The target is barstar, the ribonuclease inhibitor, from Deinococcus humi: MTARDKHLRFDLDARVMTTEKEFHSEIAGKMSFPSSYGGGMNALFDVLTDLAWFDFDSLEVNIQNSIFLLVDEPPELRRTLQEVLNDVSQYWSQPLELGEAWDHPAIEFKVTYAAYQLDLL

The starting design is an 84-residue minibinder: MKKLFEFSSEEEKEETKEFFEERGLSGYVEILKKVQQILNEEEDEEEIEEKLAEVIGEEKAEKVDSNFDNPQDVLATVLYYLRQ

The site includes the target's strand around A115, its leucine-rich tail (L118, L120, L121), a hydrophobic patch (I67, F68, V71), and two arginines, R78 and R79. Every structure here is predicted, and every verdict on binding is inferred from those models, with nothing measured. All replacements are in the binder.

So if I introduce L to P at position 75, which rests on target I67, and Y to M at position 80, which covers target E73, P74 and P75, does predicted binding go down? No, it holds steady. The proline only grazes I67, while the methionine meets target P75 and R78. New contacts with target L118 may offset the losses.

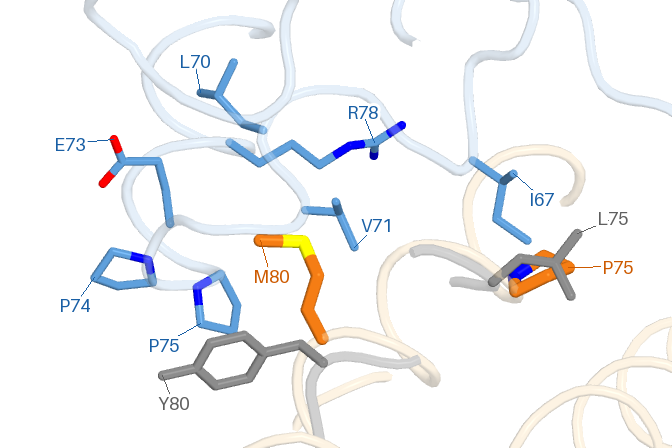
Replacements 75 (L to P) and 80 (Y to M) near target I67, P75 and R78, with old side chains gray, new ones orange and target residues blue. These views use one predicted model apiece and draw its polar contacts as dashes; a bond that most other predictions lack is treated as absent in the text.

Should Q to K at position 72, which touches target S66 and Y113, be considered a downgrade? Yes, a predicted downgrade. Lysine hydrogen-bonds to the Y113 backbone, but binder F5 loses its backbone bond to target Q117, which may cost more.

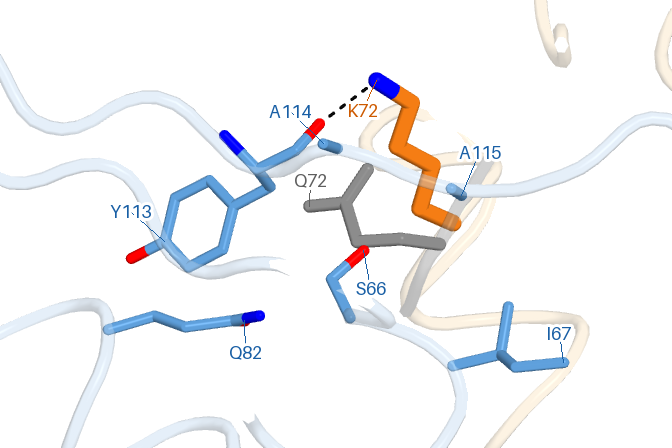
Q to K at position 72, near target S66, Y113 and A115.

What happens to binding with F to L at position 5, paired with target A115 and Q117, and E to L at position 15, salt-bridged to target R15? Nothing notable is predicted. The bridge goes, but L5 keeps the pairing, plausibly because those hydrogen bonds belong to the backbone.

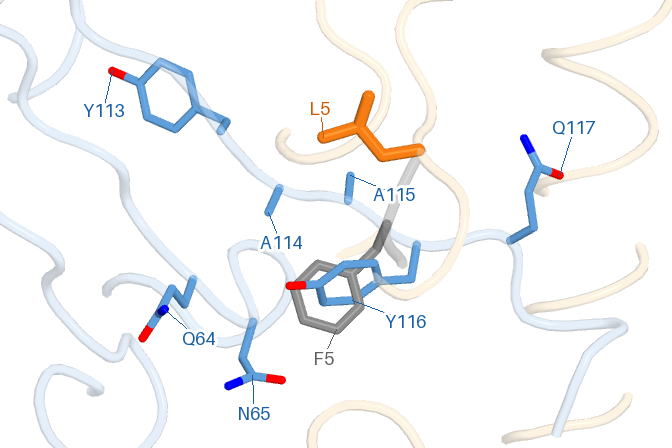
F to L at position 5, near target A115, Y116 and Q117.

Would L to K at position 32, skimming target L118, and D to R at position 73, bridging target R78 and R79, be expected to raise or lower binding? Lower it greatly, most likely. No reliable binding arrangement emerges. Arginine facing arginines should repel, and lysine suits a leucine neighbour poorly, so either could be responsible.

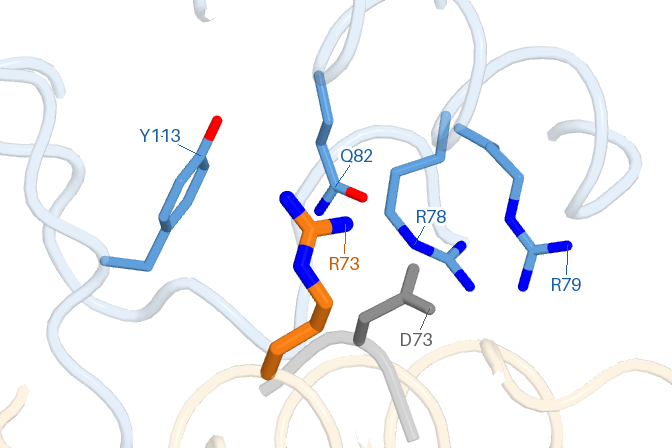
D to R at position 73, overlaid on the earlier pose near target R78 and R79.

Please excuse the basic question, but what happens to affinity with Q to Y at position 36, bonded to the backbone of target Y116 and L118, and Y to F at position 80, over target E73 to P75? Predicted affinity falls. Phenylalanine keeps the ring contacts, whereas Y36 loses the hydrogen bonds, making it the likelier cause.

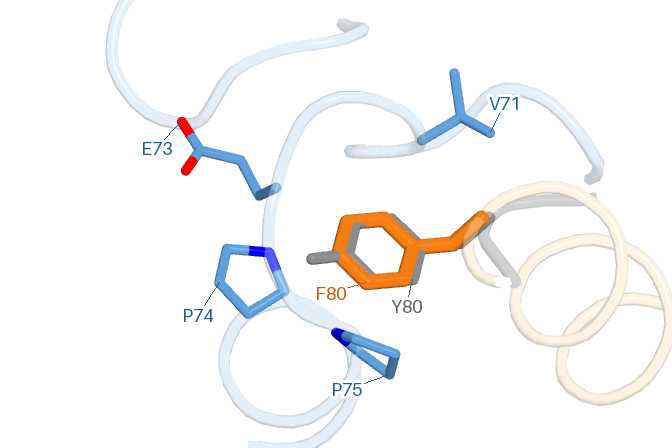
Y to F at position 80, near target E73, P74 and P75.

If we swap in V to W at position 29, which brushes target L121, does the binder hold on any differently? Not really, in the model. The pose shifts and tryptophan finds no lasting partner, so its bulk apparently adds little.

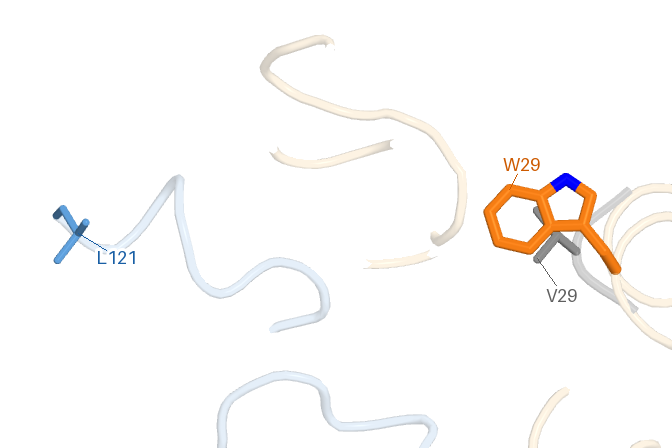
V to W at position 29, near target L121.

So if I introduce L to N at position 4, lying against target A115, and L to Y at position 32, just reaching target L118, does predicted binding go down? Yes, steeply. Tyrosine meets target I67 and L118, but asparagine leaves A115, and hydrogen bonds to target Y116 and Q117 vanish. A loosened strand pairing may explain it.

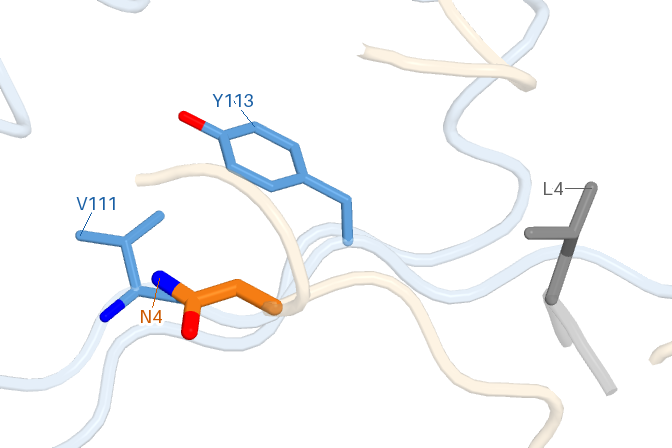
L to N at position 4, near target V111 and Y113, with the old binder overlaid on the new pose.

Is L to P at position 79, which contacts target V71, a downgrade? Yes, by prediction. Proline gives up that contact and, lacking an amide hydrogen, probably disturbs its helix.

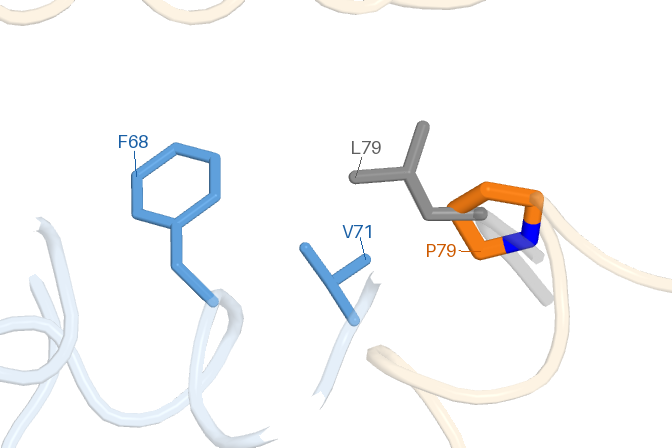
L to P at position 79, near target F68 and V71.

What does F to M at position 19, nestled against target R15 and F68, do to binding? Predicted binding holds steady. Methionine reaches both partners, so a flexible hydrophobic chain seems adequate in this setting.

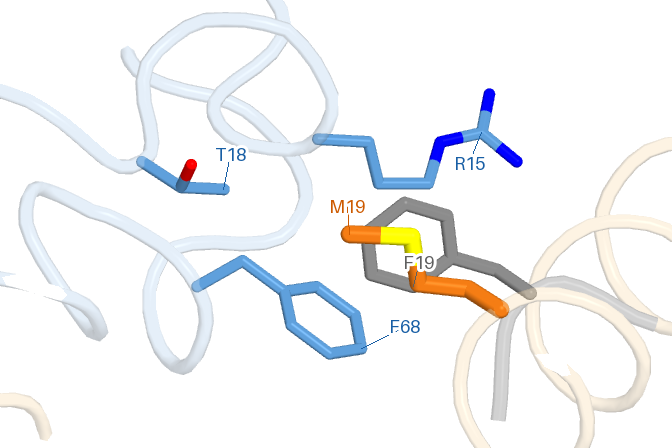
F to M at position 19, near target R15 and F68.

Would F to I at position 5, on the strand alongside target A115 to Q117, be expected to raise or lower binding? Raise it, most likely, and this mutant becomes the best design so far. Isoleucine keeps the same contacts, while binder L4 gains a hydrogen bond to target Q117, and binder T16 and F20 gain contacts with the tail. Beta-branched residues favor strands, which may explain why isoleucine helps where the leucine-containing mutant did not.

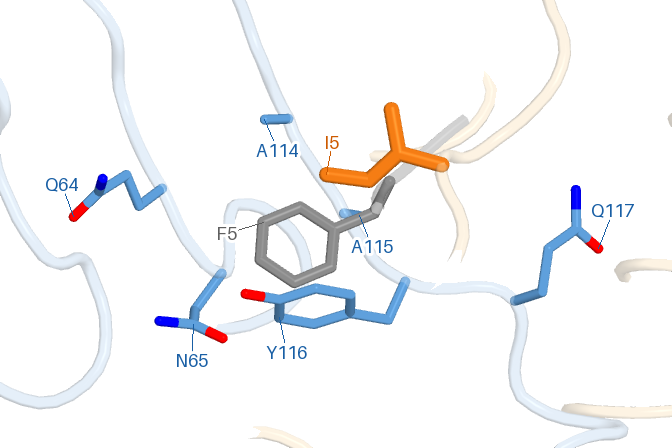
F to I at position 5, near target A115, Y116 and Q117.

With I5 carried forward, what does F to M at position 19, still against target R15 and F68, do to affinity? It sharply reduces predicted affinity. Methionine again keeps both partners, but binder T16 and F20 lose their tail contacts. The local contacts don't explain the difference, but a replacement tolerated in one design can evidently be costly in another.

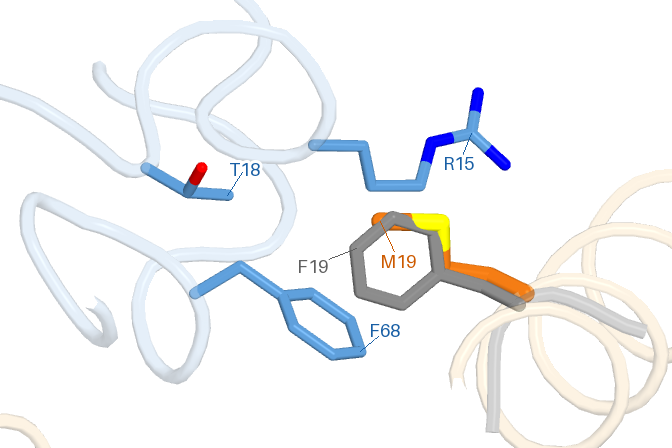
F to M at position 19, beside target R15, T18 and F68.

If we swap in F to L at position 19, against that same pair, and V to P at position 64, which has no regular target partner, does the binder hold on differently? Yes, it is predicted to lose much of its hold. Leucine keeps the contacts and proline grazes target R79. Either a strained helix or the missing ring could account for the tail contacts lost elsewhere.

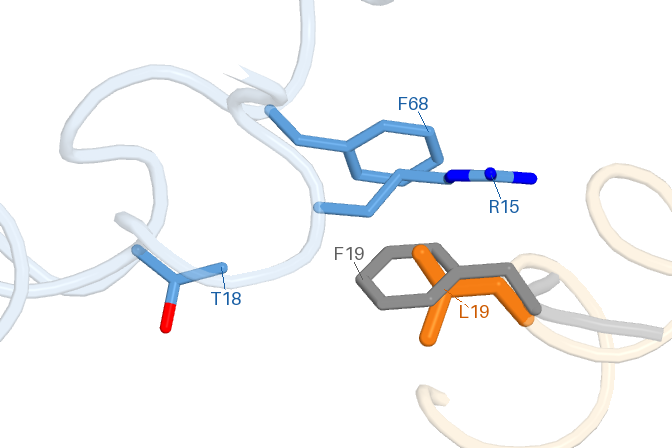
F to L at position 19, near target R15 and F68.

So if I introduce F to Y at position 7, touching target Y116, L120 and L121, and Y to H at position 80, spanning target E73 to P75, does predicted binding go down? Yes, a long way. Y7 merely brushes Y116, and H80 retains only P75. Both rings become more polar, which may suit these surfaces poorly.

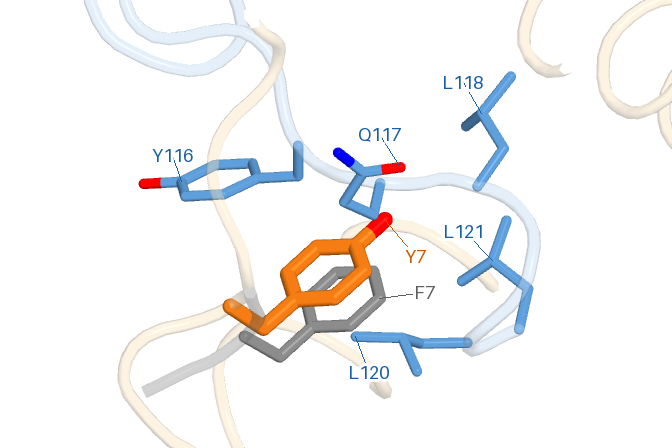
F to Y at position 7, near target Y116, L120 and L121.

Should we count L to R at position 32, now resting on target L118, as a downgrade? Yes, a severe one in the model. No dependable pose is found, suggesting that this hydrophobic spot cannot accommodate a long, charged side chain.

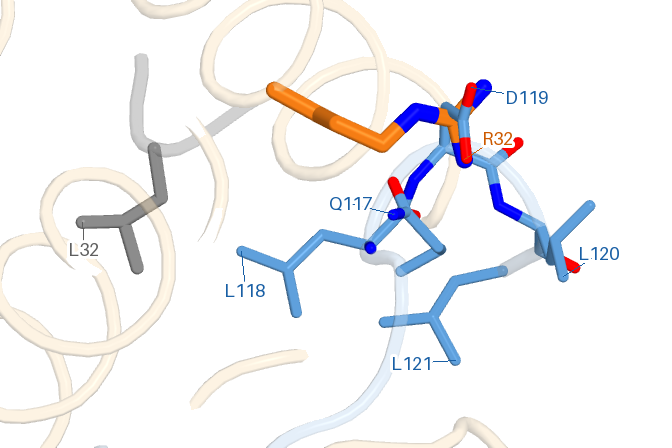
L to R at position 32, overlaid on the earlier pose near target L118.

What do K to L at position 17, beside target L121, and A to S at position 76, against target I67 and R78, do to binding? They strengthen predicted binding, and both are kept. Leucine offers L121 a hydrophobic partner, while serine hydrogen-bonds to the I67 backbone. Binder M1 also pairs with target V111 and Y113. Either replacement could drive the gain.

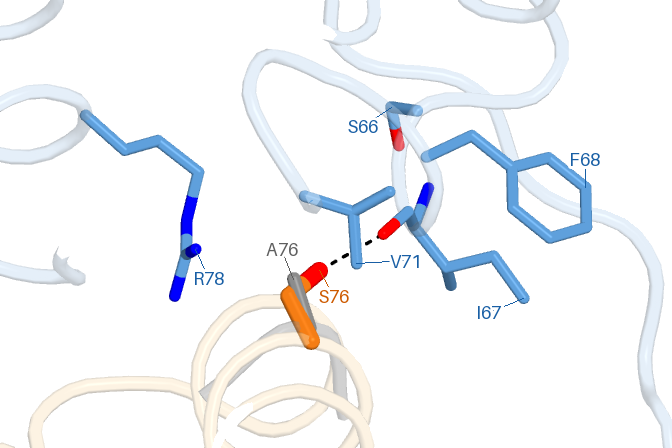
A to S at position 76, near target I67 and R78.

Relative to the best design so far, would M to S at position 1, paired with target V111 and Y113, and N to D at position 67, skirting target P75 and R79, be expected to raise or lower binding? Raise it, most likely, and both carry forward. Serine preserves the pairing, and aspartate forms salt bridges with target R78 and R79. Charge complementarity is the likelier reason, though neither replacement is tried alone.

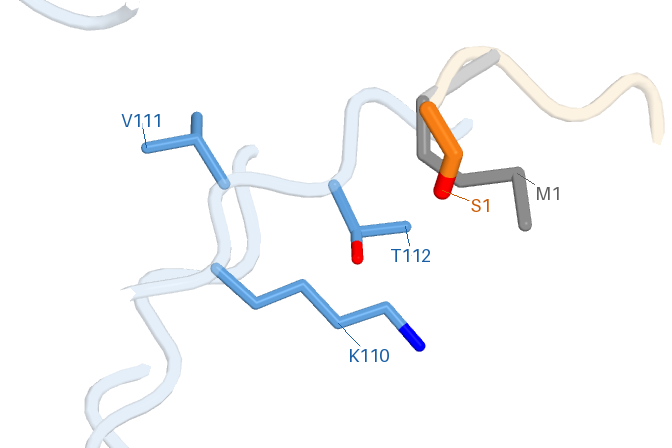
M to S at position 1, near target K110, V111 and T112.

Another basic question: what happens to affinity with R to H at position 23, salt-bridged to target D72, and Y to R at position 81, against target P75? Computed affinity drops. Arginine still reaches P75, but the shorter, mostly neutral histidine loses the bridge, a plausible cause.

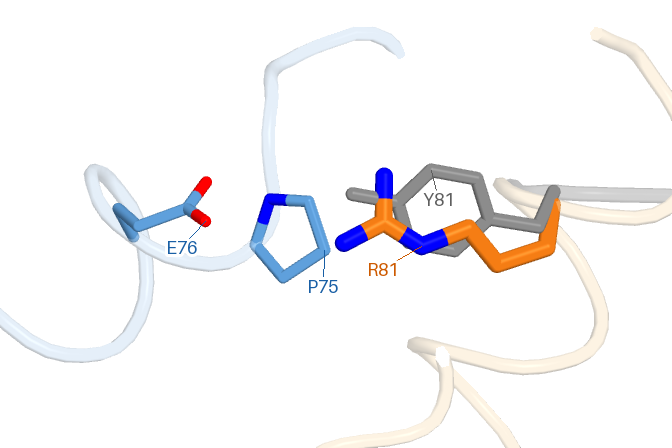
Y to R at position 81, near target P75 and E76.

If we swap in F to P at position 7, among target Y116, L120 and L121, and L to M at position 25, which has no consistent target contact, does the grip change? Yes, the modelled grip weakens. Methionine finds target F68, but proline loses the ring's contacts and binder S1 comes unpaired, probably outweighing that gain.

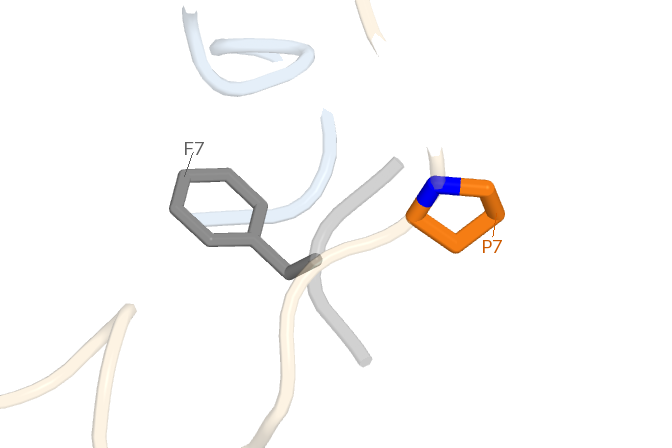
F to P at position 7, with the old binder overlaid on the new pose and no target residue close enough to draw.

So if I introduce S to L at position 8, a loop residue without a settled target partner, does predicted binding go down? Yes, heavily. Leucine touches target Y116, yet binder S1 and K2 let go of the target's strand. Perhaps serine helps shape the loop that positions the binder's strand.

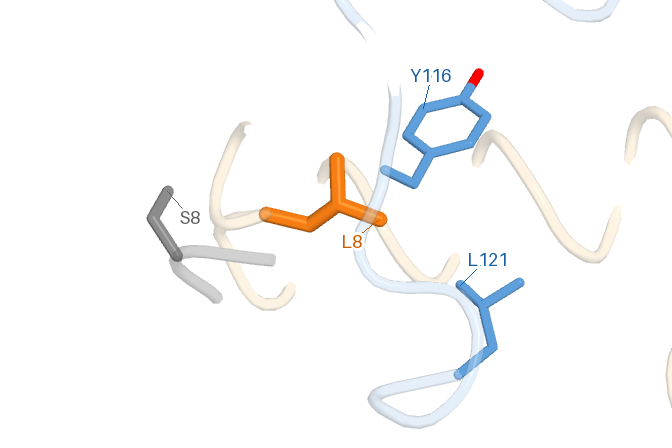
S to L at position 8, near target Y116 and L121.

The best design overall, predicted to bind far better than the start, carries S1, I5, L17, D67 and S76: SKKLIEFSSEEEKEETLEFFEERGLSGYVEILKKVQQILNEEEDEEEIEEKLAEVIGEEKAEKVDSDFDNPQDVLSTVLYYLRQ

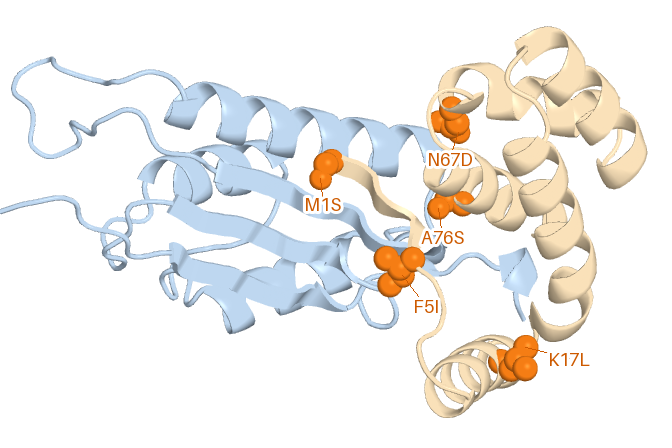
The final complex, with the target pale blue, the binder pale orange and the changed side chains as orange spheres.

What, then, does this target want? The predictions favor a binder strand at positions 1 to 5 paired with target V111 to Q117, with beta-branched isoleucine at 5. They favor hydrophobic side chains at 7, 17 and 32 around the target's tail, glutamine at 36 to bond its backbone, and phenylalanine at 19 against target F68. Aspartates at 67 and 73 answer the target's arginines, arginines at 23 and 83 answer its D72, and a small hydroxyl at 76 reaches the backbone of its I67, though several of these preferences rest on paired replacements or contacts alone.

The predictions disfavor positive charge at binder positions 32 and 72, and probably 73, along with proline at 79 and leucine at 8. Above all, they favor preserving the strand pairing and the hold on the tail over adding a contact at their expense.